The target is a DUF3617 family protein.

Target sequence: MFGQLRPGTWGIRERGEDRARRVCLRSERDLVQLRHRGQSCRRIVIEDNASAATIQYSCGGSGYGRTSIRRESPDLVQLRTDGFDGGAPFSFEAEGRRVGDCR

Starting nanobody, numbered sequentially along the chain: QVQLVESVGGLVQPGDSLRLSCAASGPLDNISSIAWFRQVPGKEREFVSHINMYGLTAYADSVEGRFTISRDSAKRTVYLQMNTLAPEDTAAYYCAAYAYVYDGGKRRVSVDSWGQGTLVTVSS

In silico complex, binder last:
């Protein structure tokens, strides 16, 4: 699935939010670890095919997540993530859309 | 509403082990996760451990390596195995259930219910 996504800067908008956060898509963790950004976490692939992936990750005391991603096009994904951020559980959906090149 | 019942706690010596259980009843279909918290009188309730419906776990730094959370789905019970107990682990221990909340097609998580708490005392 991730090899089917165009590299570049992606806007990630959580459902219910009016602004998207921009990230440079360097690796799958940039879409998978939305509540654990920049952390090196252990990951387990539950499912990964051409159109969908489900990844679990664990960041020790900082928590964990399970992210499901559906590819609608090389520039567009829909994702759902559930987990724990070290203080509280989280569960939300987001849209990822490529918006340009990374610097 | 999910109902949560903690096992009886106890008075133990430093270095001892104790296992707590949190038995859940009622509608569990919408429960995302179960957590343990603890509270010393006069202080804020603090996070101890968390387990979700997929079996993923997290621990507070103060208990990692000593405490283990686990789940028995058939018995609808979550356990907290507490090893190498120290006086600073003395507290009232609470389990909490978190539920998915769906609002206008959005999915969130919030506390559904708390247990009544159980006292664990580690002598000093």
């Amino acid at each position: 699935m991730f090899g089917q996504l165009r590299p570049g800067t992606w806007g990630i908008r959580e459902r219910g939010e009016d602004r998207a956060r921009r990230v440079c898509l360097r690796s799958e963790r940039d879409l998978v670890q939305l509540r654990h950004r920049g952390q090196s976490c252990r990951r387990i692939v539950i499912e990964d095919n051409a159109s969908a992936a489900t990844i679990q990750y664990s960041c020790g005391g900082s928590g964990y997540g399970r992210t499901s991603i559906r590819r609608e096009s090389p520039d567009l994904v829909q994702l759902r993530t559930d987990g724990f951020d070290g203080g509280a559980p989280f569960s939300f959906e987001a849209e990822g859309r490529r918006v340009g090149d990374c610097r | 509403q999910v109902q949560l019942v903690e096992s009886v706690g106890g008075l133990v010596q430093p270095g001892d082990s104790l296992r707590l259980s949190c038995a859940a009843s009622g509608p569990l279909d919408n429960i995302s996760s179960i957590a343990w918290f603890r509270q010393v009188p006069g202080k804020e309730r603090e996070f101890v451990s968390h387990i979700n419906m997929y079996g993923l776990t997290a621990y507070a730094d103060s208990v990692e390596g000593r405490f283990t959370i686990s789940r028995d789905s058939a018995k609808r019970t979550v356990y907290l195995q507490m090893n190498t107990l120290a006086p600073e682990d003395t507290a009232a221990y609470y389990c909490a259930a978190y539920a998915y909340v769906y609002d206008g097609g959005k999915r969130r998580v919030s506390v559904d219910s708390w247990g009544q708490g159980t006292l664990v005392t580690v002598s000093s």

All structures and effects on binding described here come from computation, not from experiment.

What does p.Asn52Asp + p.Val109Pro + p.Asp112Ala do to the starting nanobody? Its Asn52, in CDR2, lies against target Tyr64. In CDR3, Val109 meets target Pro89 and Ser91, while Asp112 has no consistent partner.

Result: The mutant is predicted to weaken binding and is dropped. It has no reliable pose, so contacts cannot show which change is responsible.

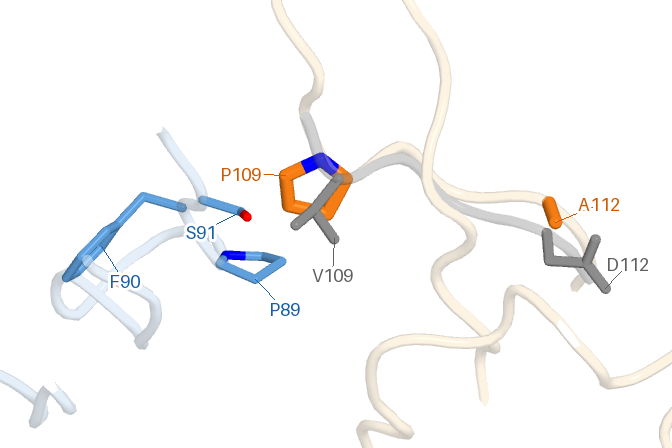
The changes p.Val109Pro + p.Asp112Ala, with old side chains in gray, new ones in orange, and target Pro89, Phe90 and Ser91 in blue. Only one of the repeated predictions is pictured each time, with dashes for its possible hydrogen bonds; some don't hold up in repeat predictions, and the text doesn't count them.

What follows from p.Leu56Met + p.Thr57Met in CDR2? Binder Leu56 rests on target Gln56 and Tyr64, and binder Thr57 only grazes that tyrosine.

Result: The predicted effect is positive, and this mutant becomes the running best. Met56 keeps both partners and adds target Gly65, while Met57 remains peripheral. The longer, flexible chain at 56 may follow the surface better, though neither change is tested alone.

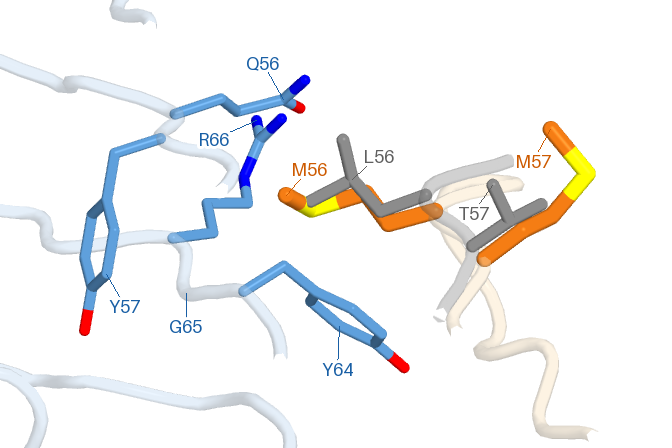
The changes p.Leu56Met + p.Thr57Met near target Gln56, Tyr64 and Gly65.

How does p.His50Thr + p.Tyr98Phe + p.Arg108Gly fare? In CDR2, His50 hydrogen-bonds to target Tyr64 and touches target Phe84. In CDR3, Tyr98 sits against target Pro89, and Arg108 brushes target Ser91.

Result: Binding is predicted to strengthen, so all three changes are kept. Thr50 touches both target rings without the hydrogen bond, while Phe98 and Gly108 retain the earlier contacts. Binder Phe47, in the framework, gains target Gly87, and binder Ala58 loses target Phe84. Smaller or less polar side chains may suit this largely hydrophobic patch.

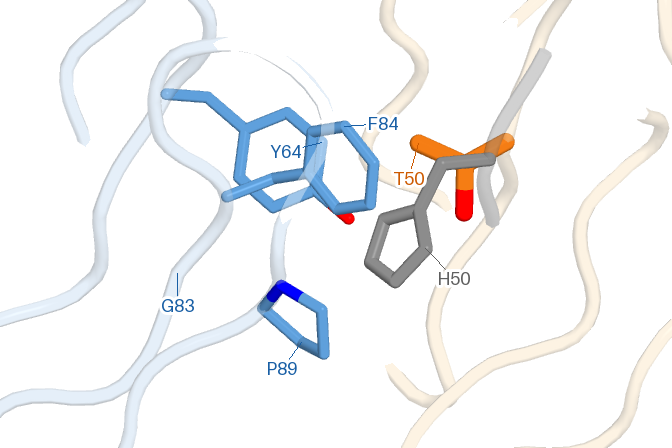
The change p.His50Thr beside target Tyr64 and Phe84.

What happens with p.Lys106Arg + p.Val109Tyr in CDR3? Binder Lys106 skims target Arg15 and Glu17, and binder Val109 nestles against target Pro89, Phe90 and Ser91.

Result: The predicted effect is strongly negative, and the running best stands. The mutant cannot be placed with confidence. Tyrosine may be too bulky for the valine's site, but the arginine could also contribute.

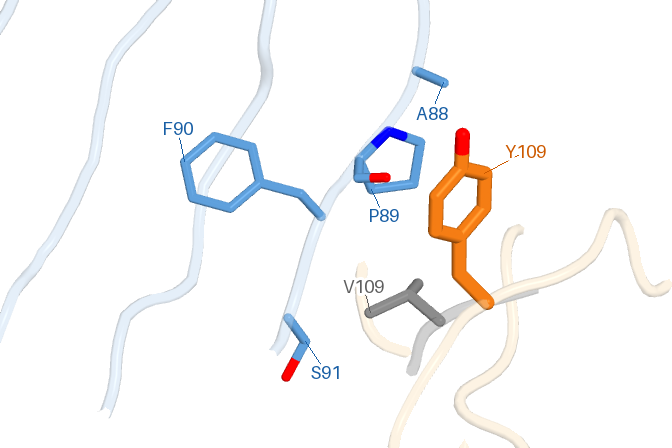
The change p.Val109Tyr with target Pro89, Phe90 and Ser91.

Does p.Tyr100Trp + p.Arg107Asn, also in CDR3, help or hurt? Binder Tyr100 touches target Ser91. Binder Arg107 forms a salt bridge with target Asp82, hydrogen-bonds to target Ser91, and lies against target Glu93 and the like-charged Arg80.

Result: The pair is predicted to weaken binding greatly and is discarded. No dependable pose emerges. A short, neutral asparagine probably cannot replace arginine's reach and charge, and tryptophan may crowd its site.

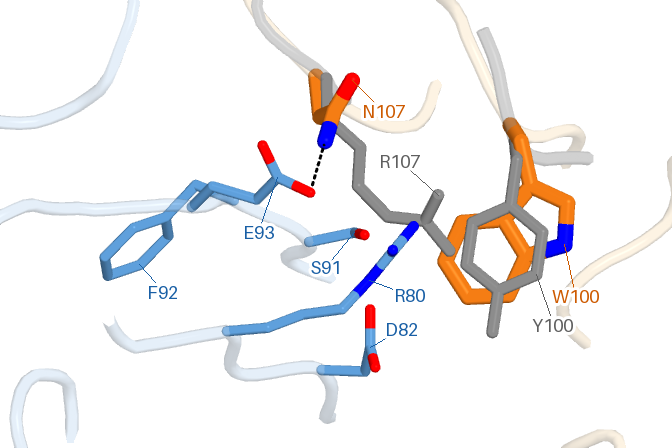
The changes p.Tyr100Trp + p.Arg107Asn by target Arg80, Asp82, Ser91 and Glu93.

What about p.Asn52Val + p.Ala58Val + p.Lys106Glu? CDR2 residues Asn52 and Ala58 both contact target Tyr64, while binder Lys106 lightly touches target Arg15 and Glu17.

Result: Predicted binding weakens sharply, with no trustworthy pose, and nothing is kept. Branched valines might crowd target Tyr64, or target Glu17 might repel the glutamate.

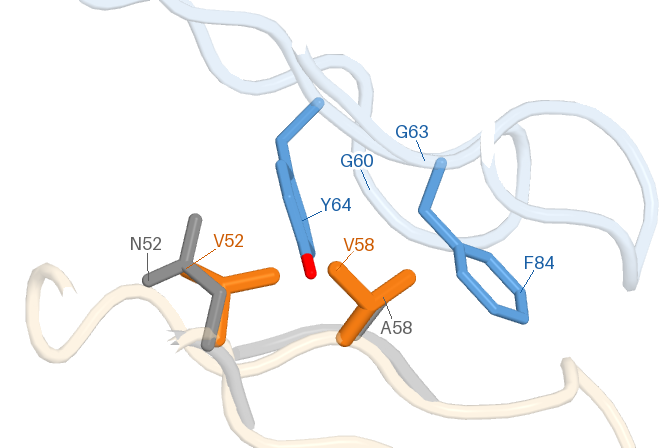
The changes p.Asn52Val + p.Ala58Val laid onto the earlier design's pose, near target Tyr64 and Phe84.

Which way does p.Ser32Tyr + p.Asn52Asp + p.Tyr54Phe go? Ser32, in CDR1, makes no lasting contact. In CDR2, Asn52 meets target Tyr64, and Tyr54 leans on target Arg66.

Result: This mutant is predicted to strengthen binding and becomes the running best. Tyr32 reaches target Asp82, Phe84 and Pro89 and hydrogen-bonds to the backbone of target Gly83. Asp52 gains a hydrogen bond to target Tyr64, Phe54 adds target Asp82, and binder Ser33 now meets target Phe84. Filled space and new hydrogen bonds plausibly both help.

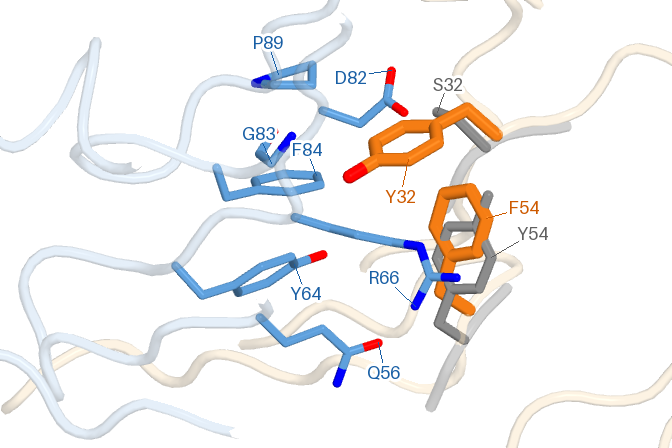
The changes p.Ser32Tyr + p.Tyr54Phe among target Arg66, Asp82, Gly83 and Phe84.

What does p.Ala58Gly do by itself? This CDR2 alanine lies against target Tyr64.

Result: The predicted effect is positive, and the glycine is carried forward. It only grazes target Tyr64, but binder Thr50 regains a recently lost contact with that ring. Binder Phe98 reaches target Phe84, and binder Asp61 hydrogen-bonds to the backbone of target Gly61. Removing the methyl group may let neighboring residues settle closer.

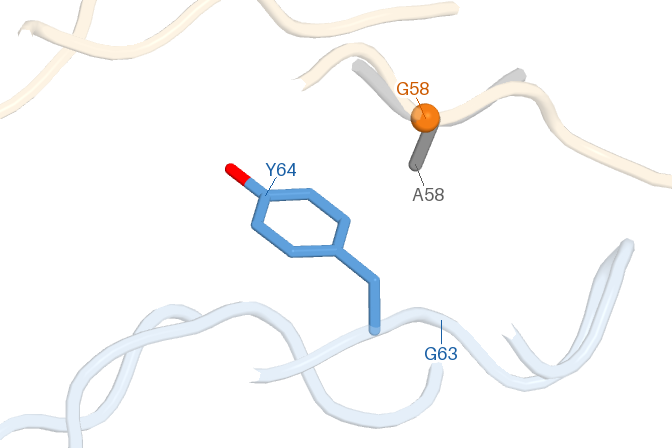
The change p.Ala58Gly next to target Gly63 and Tyr64.

How does the design respond to p.Phe98Asn? This CDR3 ring contacts target Phe84 and Pro89.

Result: The single change is predicted to weaken binding severely, so Phe98 stays. No convincing pose is found. A small, polar amide is probably a poor substitute for a ring against two nonpolar partners.

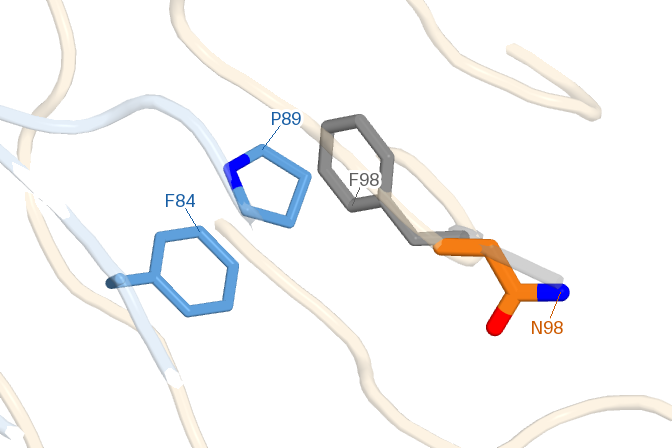
The change p.Phe98Asn laid onto the earlier design's pose, with target Phe84 and Pro89.

What comes of p.Thr50Val + p.Phe98Tyr + p.Lys106Asp? Binder Thr50 touches target Tyr64 and Phe84, and binder Phe98 touches target Phe84 and Pro89. In the running best, Lys106 now forms a salt bridge with target Glu17.

Result: A large negative effect is predicted, and the mutant is set aside. Val50 loses target Tyr64, Tyr98 keeps both partners, and Asp106 lies against target Arg15 with the salt bridge gone. Charge reversal is a plausible cause, though it is not isolated.

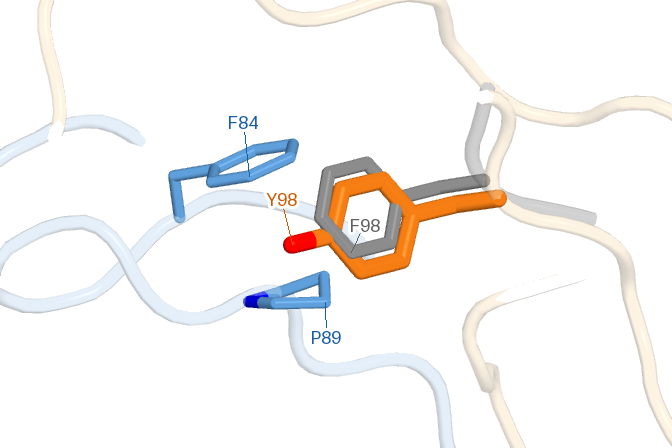
The change p.Phe98Tyr beside target Phe84 and Pro89.

What is the effect of p.Tyr32Glu + p.Gly105Met? Binder Tyr32 rests on target Asp82 and Phe84 and hydrogen-bonds to the target's Tyr64 and Gly83 backbone. Gly105, in CDR3, just reaches target Arg15.

Result: Binding is predicted to weaken greatly, and neither change is retained. The pose is uncertain, but glutamate removes a ring and would bring negative charge toward target Asp82, which may be unfavorable.

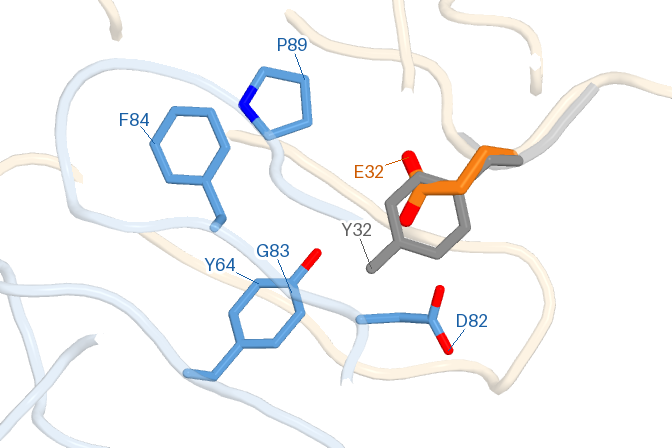
The change p.Tyr32Glu near target Tyr64, Asp82, Gly83 and Phe84.

What happens when p.Asp52Asn restores the starting residue? Binder Asp52 both lies against target Tyr64 and hydrogen-bonds to it.

Result: The predicted effect is strongly negative, so Asp52 remains. Asn52 still touches the tyrosine but lacks the hydrogen bond, and binder Phe54 loses target Asp82. Since the two side chains are nearly the same size, the likely difference is that a carboxylate better accepts the tyrosine's hydrogen bond. This also suggests that Asp52 is not what hurts the first mutant.

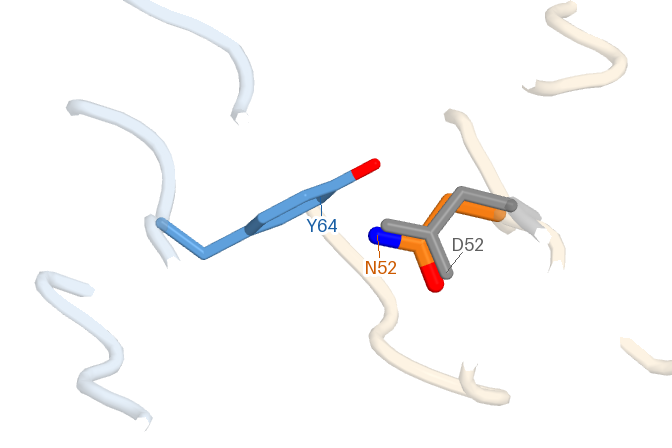
The change p.Asp52Asn with target Tyr64.

Where does p.Lys106Leu + p.Arg107Tyr lead? Binder Lys106 pairs with target Glu17. Binder Arg107 pairs with target Asp82, hydrogen-bonds to target Ser91 and touches target Arg80.

Result: Predicted binding weakens by a wide margin, leaving the running best in place. Leu106 moves onto target Arg80, Ser91, Phe92 and Glu93, while Tyr107 meets target Gly16. The loop seems to rearrange, and its new backbone hydrogen bonds apparently cannot make up for the lost salt bridges.

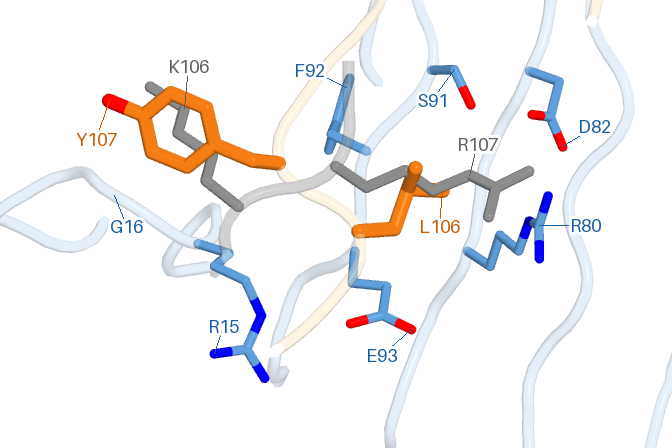
The changes p.Lys106Leu + p.Arg107Tyr among target Gly16, Arg80, Asp82, Ser91 and Glu93.

How does p.Tyr32Lys + p.Thr50Pro + p.Tyr100Arg compare? Binder Tyr32 engages target Tyr64, Asp82, Gly83 and Phe84. Binder Thr50 touches the same two rings, and binder Tyr100 meets target Ser91.

Result: The trio is predicted to weaken binding substantially and is dropped. Lys32 makes a salt bridge with target Asp82 but gives up the tyrosine's other partners. Pro50 keeps its contacts, and Arg100 sits near target Arg80. Lost ring contacts and charge repulsion may outweigh the new bridge.

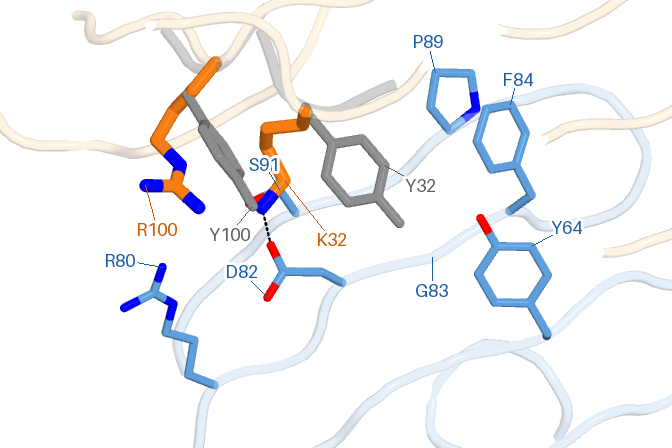
The changes p.Tyr32Lys + p.Tyr100Arg by target Arg80, Asp82, Phe84 and Ser91.

What does p.Phe54Tyr + p.Tyr59Thr + p.Arg107Thr bring? In CDR2, Phe54 contacts target Arg66 and Asp82, and Tyr59 skims target Gly60 and Gly61. Binder Arg107 has its salt bridge to target Asp82 and hydrogen bond to target Ser91.

Result: The predicted effect is large and negative, so nothing carries over. Tyr54 loses target Asp82, and Thr59 stays marginal. Thr107 touches target Arg80 and Ser91 but makes neither polar link, which could explain part of the decline.

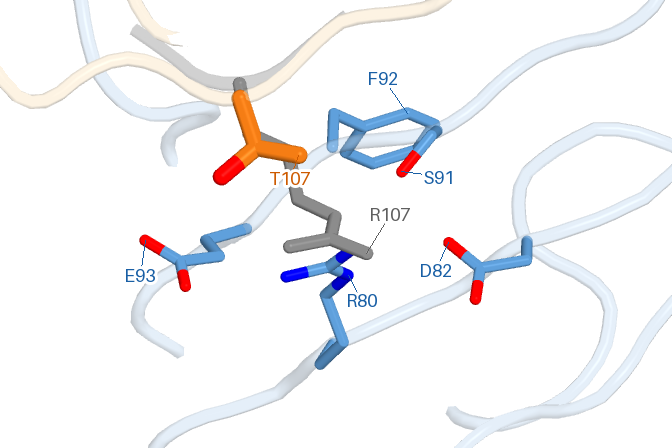
The change p.Arg107Thr near target Arg80, Asp82 and Ser91.

And what of p.Gly58Tyr? This CDR2 glycine makes only glancing contact with target Tyr64.

Result: Predicted binding is essentially unchanged, and the running best keeps Gly58. Tyr58 hydrogen-bonds to the target backbone at Gly61, Gly63 and Gly86 and lies against target Tyr64 and Phe84. Meanwhile, binder Ser33, Thr50 and Phe54 lose contacts, so gains and losses may cancel. The site appears to have room for a large residue.

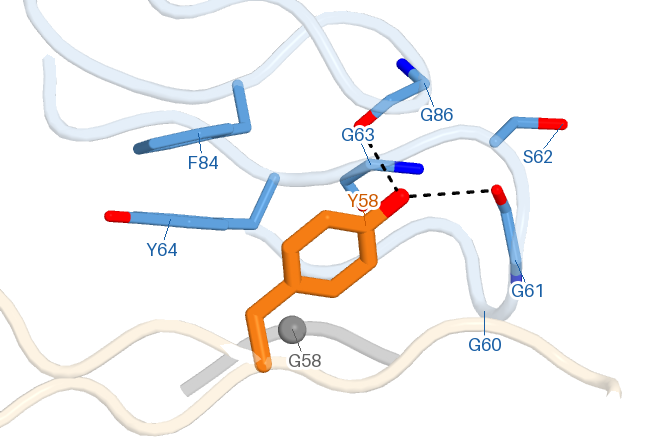
The change p.Gly58Tyr with target Gly61, Gly63, Tyr64, Phe84 and Gly86.

How does p.Ser33Arg + p.Phe54Trp + p.Arg107Lys turn out? Ser33, in CDR1, touches target Phe84. Binder Phe54 meets target Arg66 and Asp82, and binder Arg107 engages target Arg80, Asp82 and Ser91.

Result: Binding is predicted to weaken sharply, and the mutant is discarded. The pose shifts, with Arg33 taking over the salt bridge to target Asp82. Trp54 and Lys107 have no stable partners, and binder Tyr32 loses target Asp82, Gly83 and Phe84. Added bulk or the relocated charge may displace the binder.

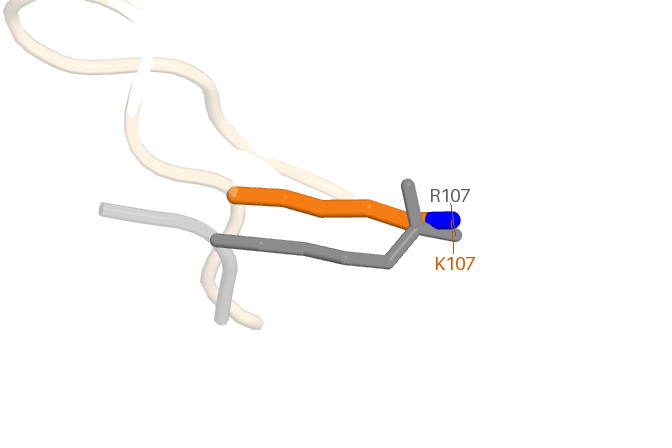
The change p.Arg107Lys, with the old binder laid onto the new pose and no target residue drawn.

What follows from p.Tyr100His + p.Lys106Glu? Binder Tyr100 lies on target Ser91, and binder Lys106 pairs with target Glu17.

Result: A strongly negative effect is predicted, and the running best holds. There is no reliable pose to inspect. Repulsion between Glu106 and target Glu17 would fit the earlier acidic changes here, though histidine may share the blame.

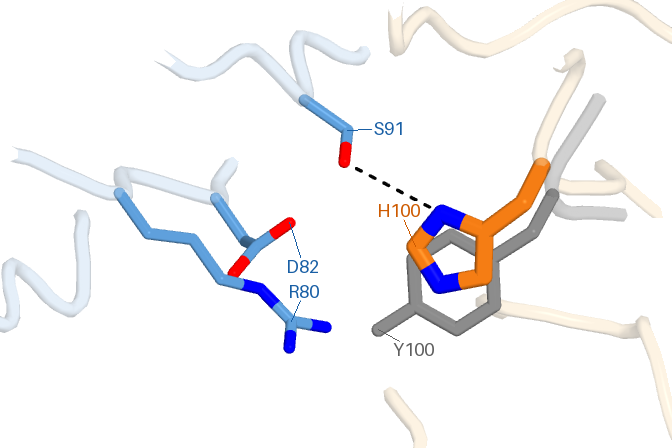
The change p.Tyr100His beside target Arg80, Asp82 and Ser91.

What happens with p.Met53Val + p.Val101Thr + p.Ser110Glu? Met53 is in CDR2, the other two are in CDR3, and none consistently touches the target.

Result: The mutant is predicted to strengthen binding, and all three changes are kept. The new residues also lack steady contacts. Binder Tyr100 gains a hydrogen bond to target Arg80, while binder Arg107 trades its polar links to target Asp82 and Ser91 for a salt bridge with target Glu93 and contact with target Phe92. An indirect effect on loop shape is possible, but the contacts do not explain the gain.

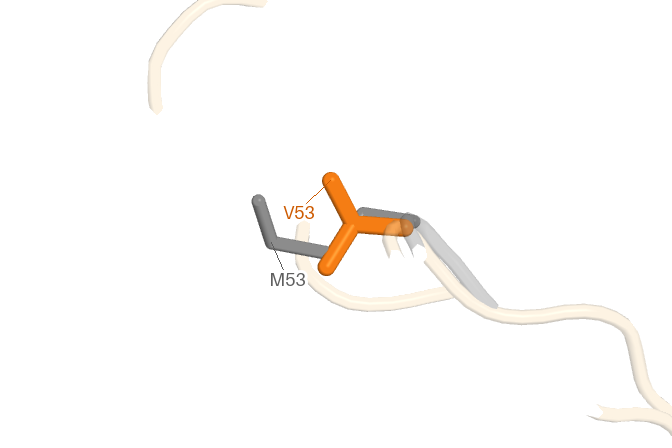
The change p.Met53Val, with no target residue close enough to draw.

That mutant is the overall best, with a confidently modelled interface and much stronger predicted binding than the starting nanobody.

Final sequence: QVQLVESVGGLVQPGDSLRLSCAASGPLDNIYSIAWFRQVPGKEREFVSTIDVFGMMGYADSVEGRFTISRDSAKRTVYLQMNTLAPEDTAAYYCAAFAYTYDGGKRGVEVDSWGQGTLVTVSS

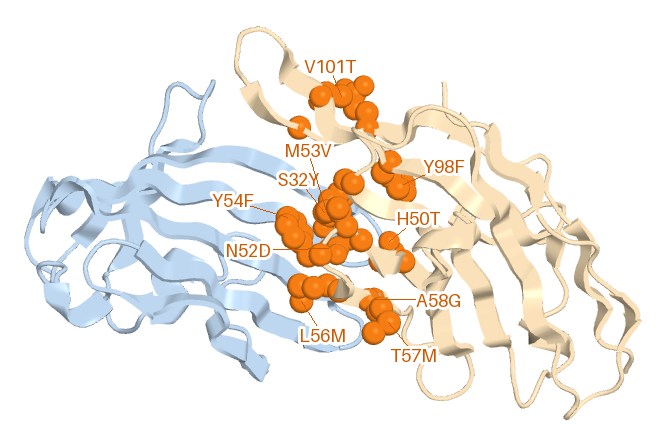
The final complex, with the target in pale blue, the binder in pale orange, and side chains that differ from the start as orange spheres.

For this target, the predictions favor a binder that covers target Tyr64, Phe84 and Pro89 with rings and compact side chains, supported by well-placed polar bonds. The clearest evidence comes from single changes: binder position 52 strongly prefers aspartate to asparagine beside target Tyr64, and position 98 strongly prefers phenylalanine to asparagine against target Phe84 and Pro89. At binder position 58, glycine does better than alanine, and tyrosine does about as well as glycine.

The remaining preferences are inferred from contacts and grouped changes. In the binder, they include Tyr32 for its ring and its hydrogen bond to the target backbone, small Ser33 and Thr50 alongside framework Phe47 around target Phe84, Phe54 against target Arg66, flexible Met56 by target Gln56, and compact Val109 by target Pro89. In CDR3, the predictions favor hydrogen-bonding Tyr100 and long, positive side chains, with Lys106 facing target Glu17 and Arg107 within reach of target Asp82 or Glu93.

The predictions argue against acidic residues at binder positions 32 and 106, replacing Arg107, putting a positive charge at 100, and adding bulk at 33, 54 or 109, although each of these appears only together with other changes. New contacts bring no predicted benefit in several mutants that give up established ones, so the favored design keeps this aromatic core and its flanking salt bridges intact.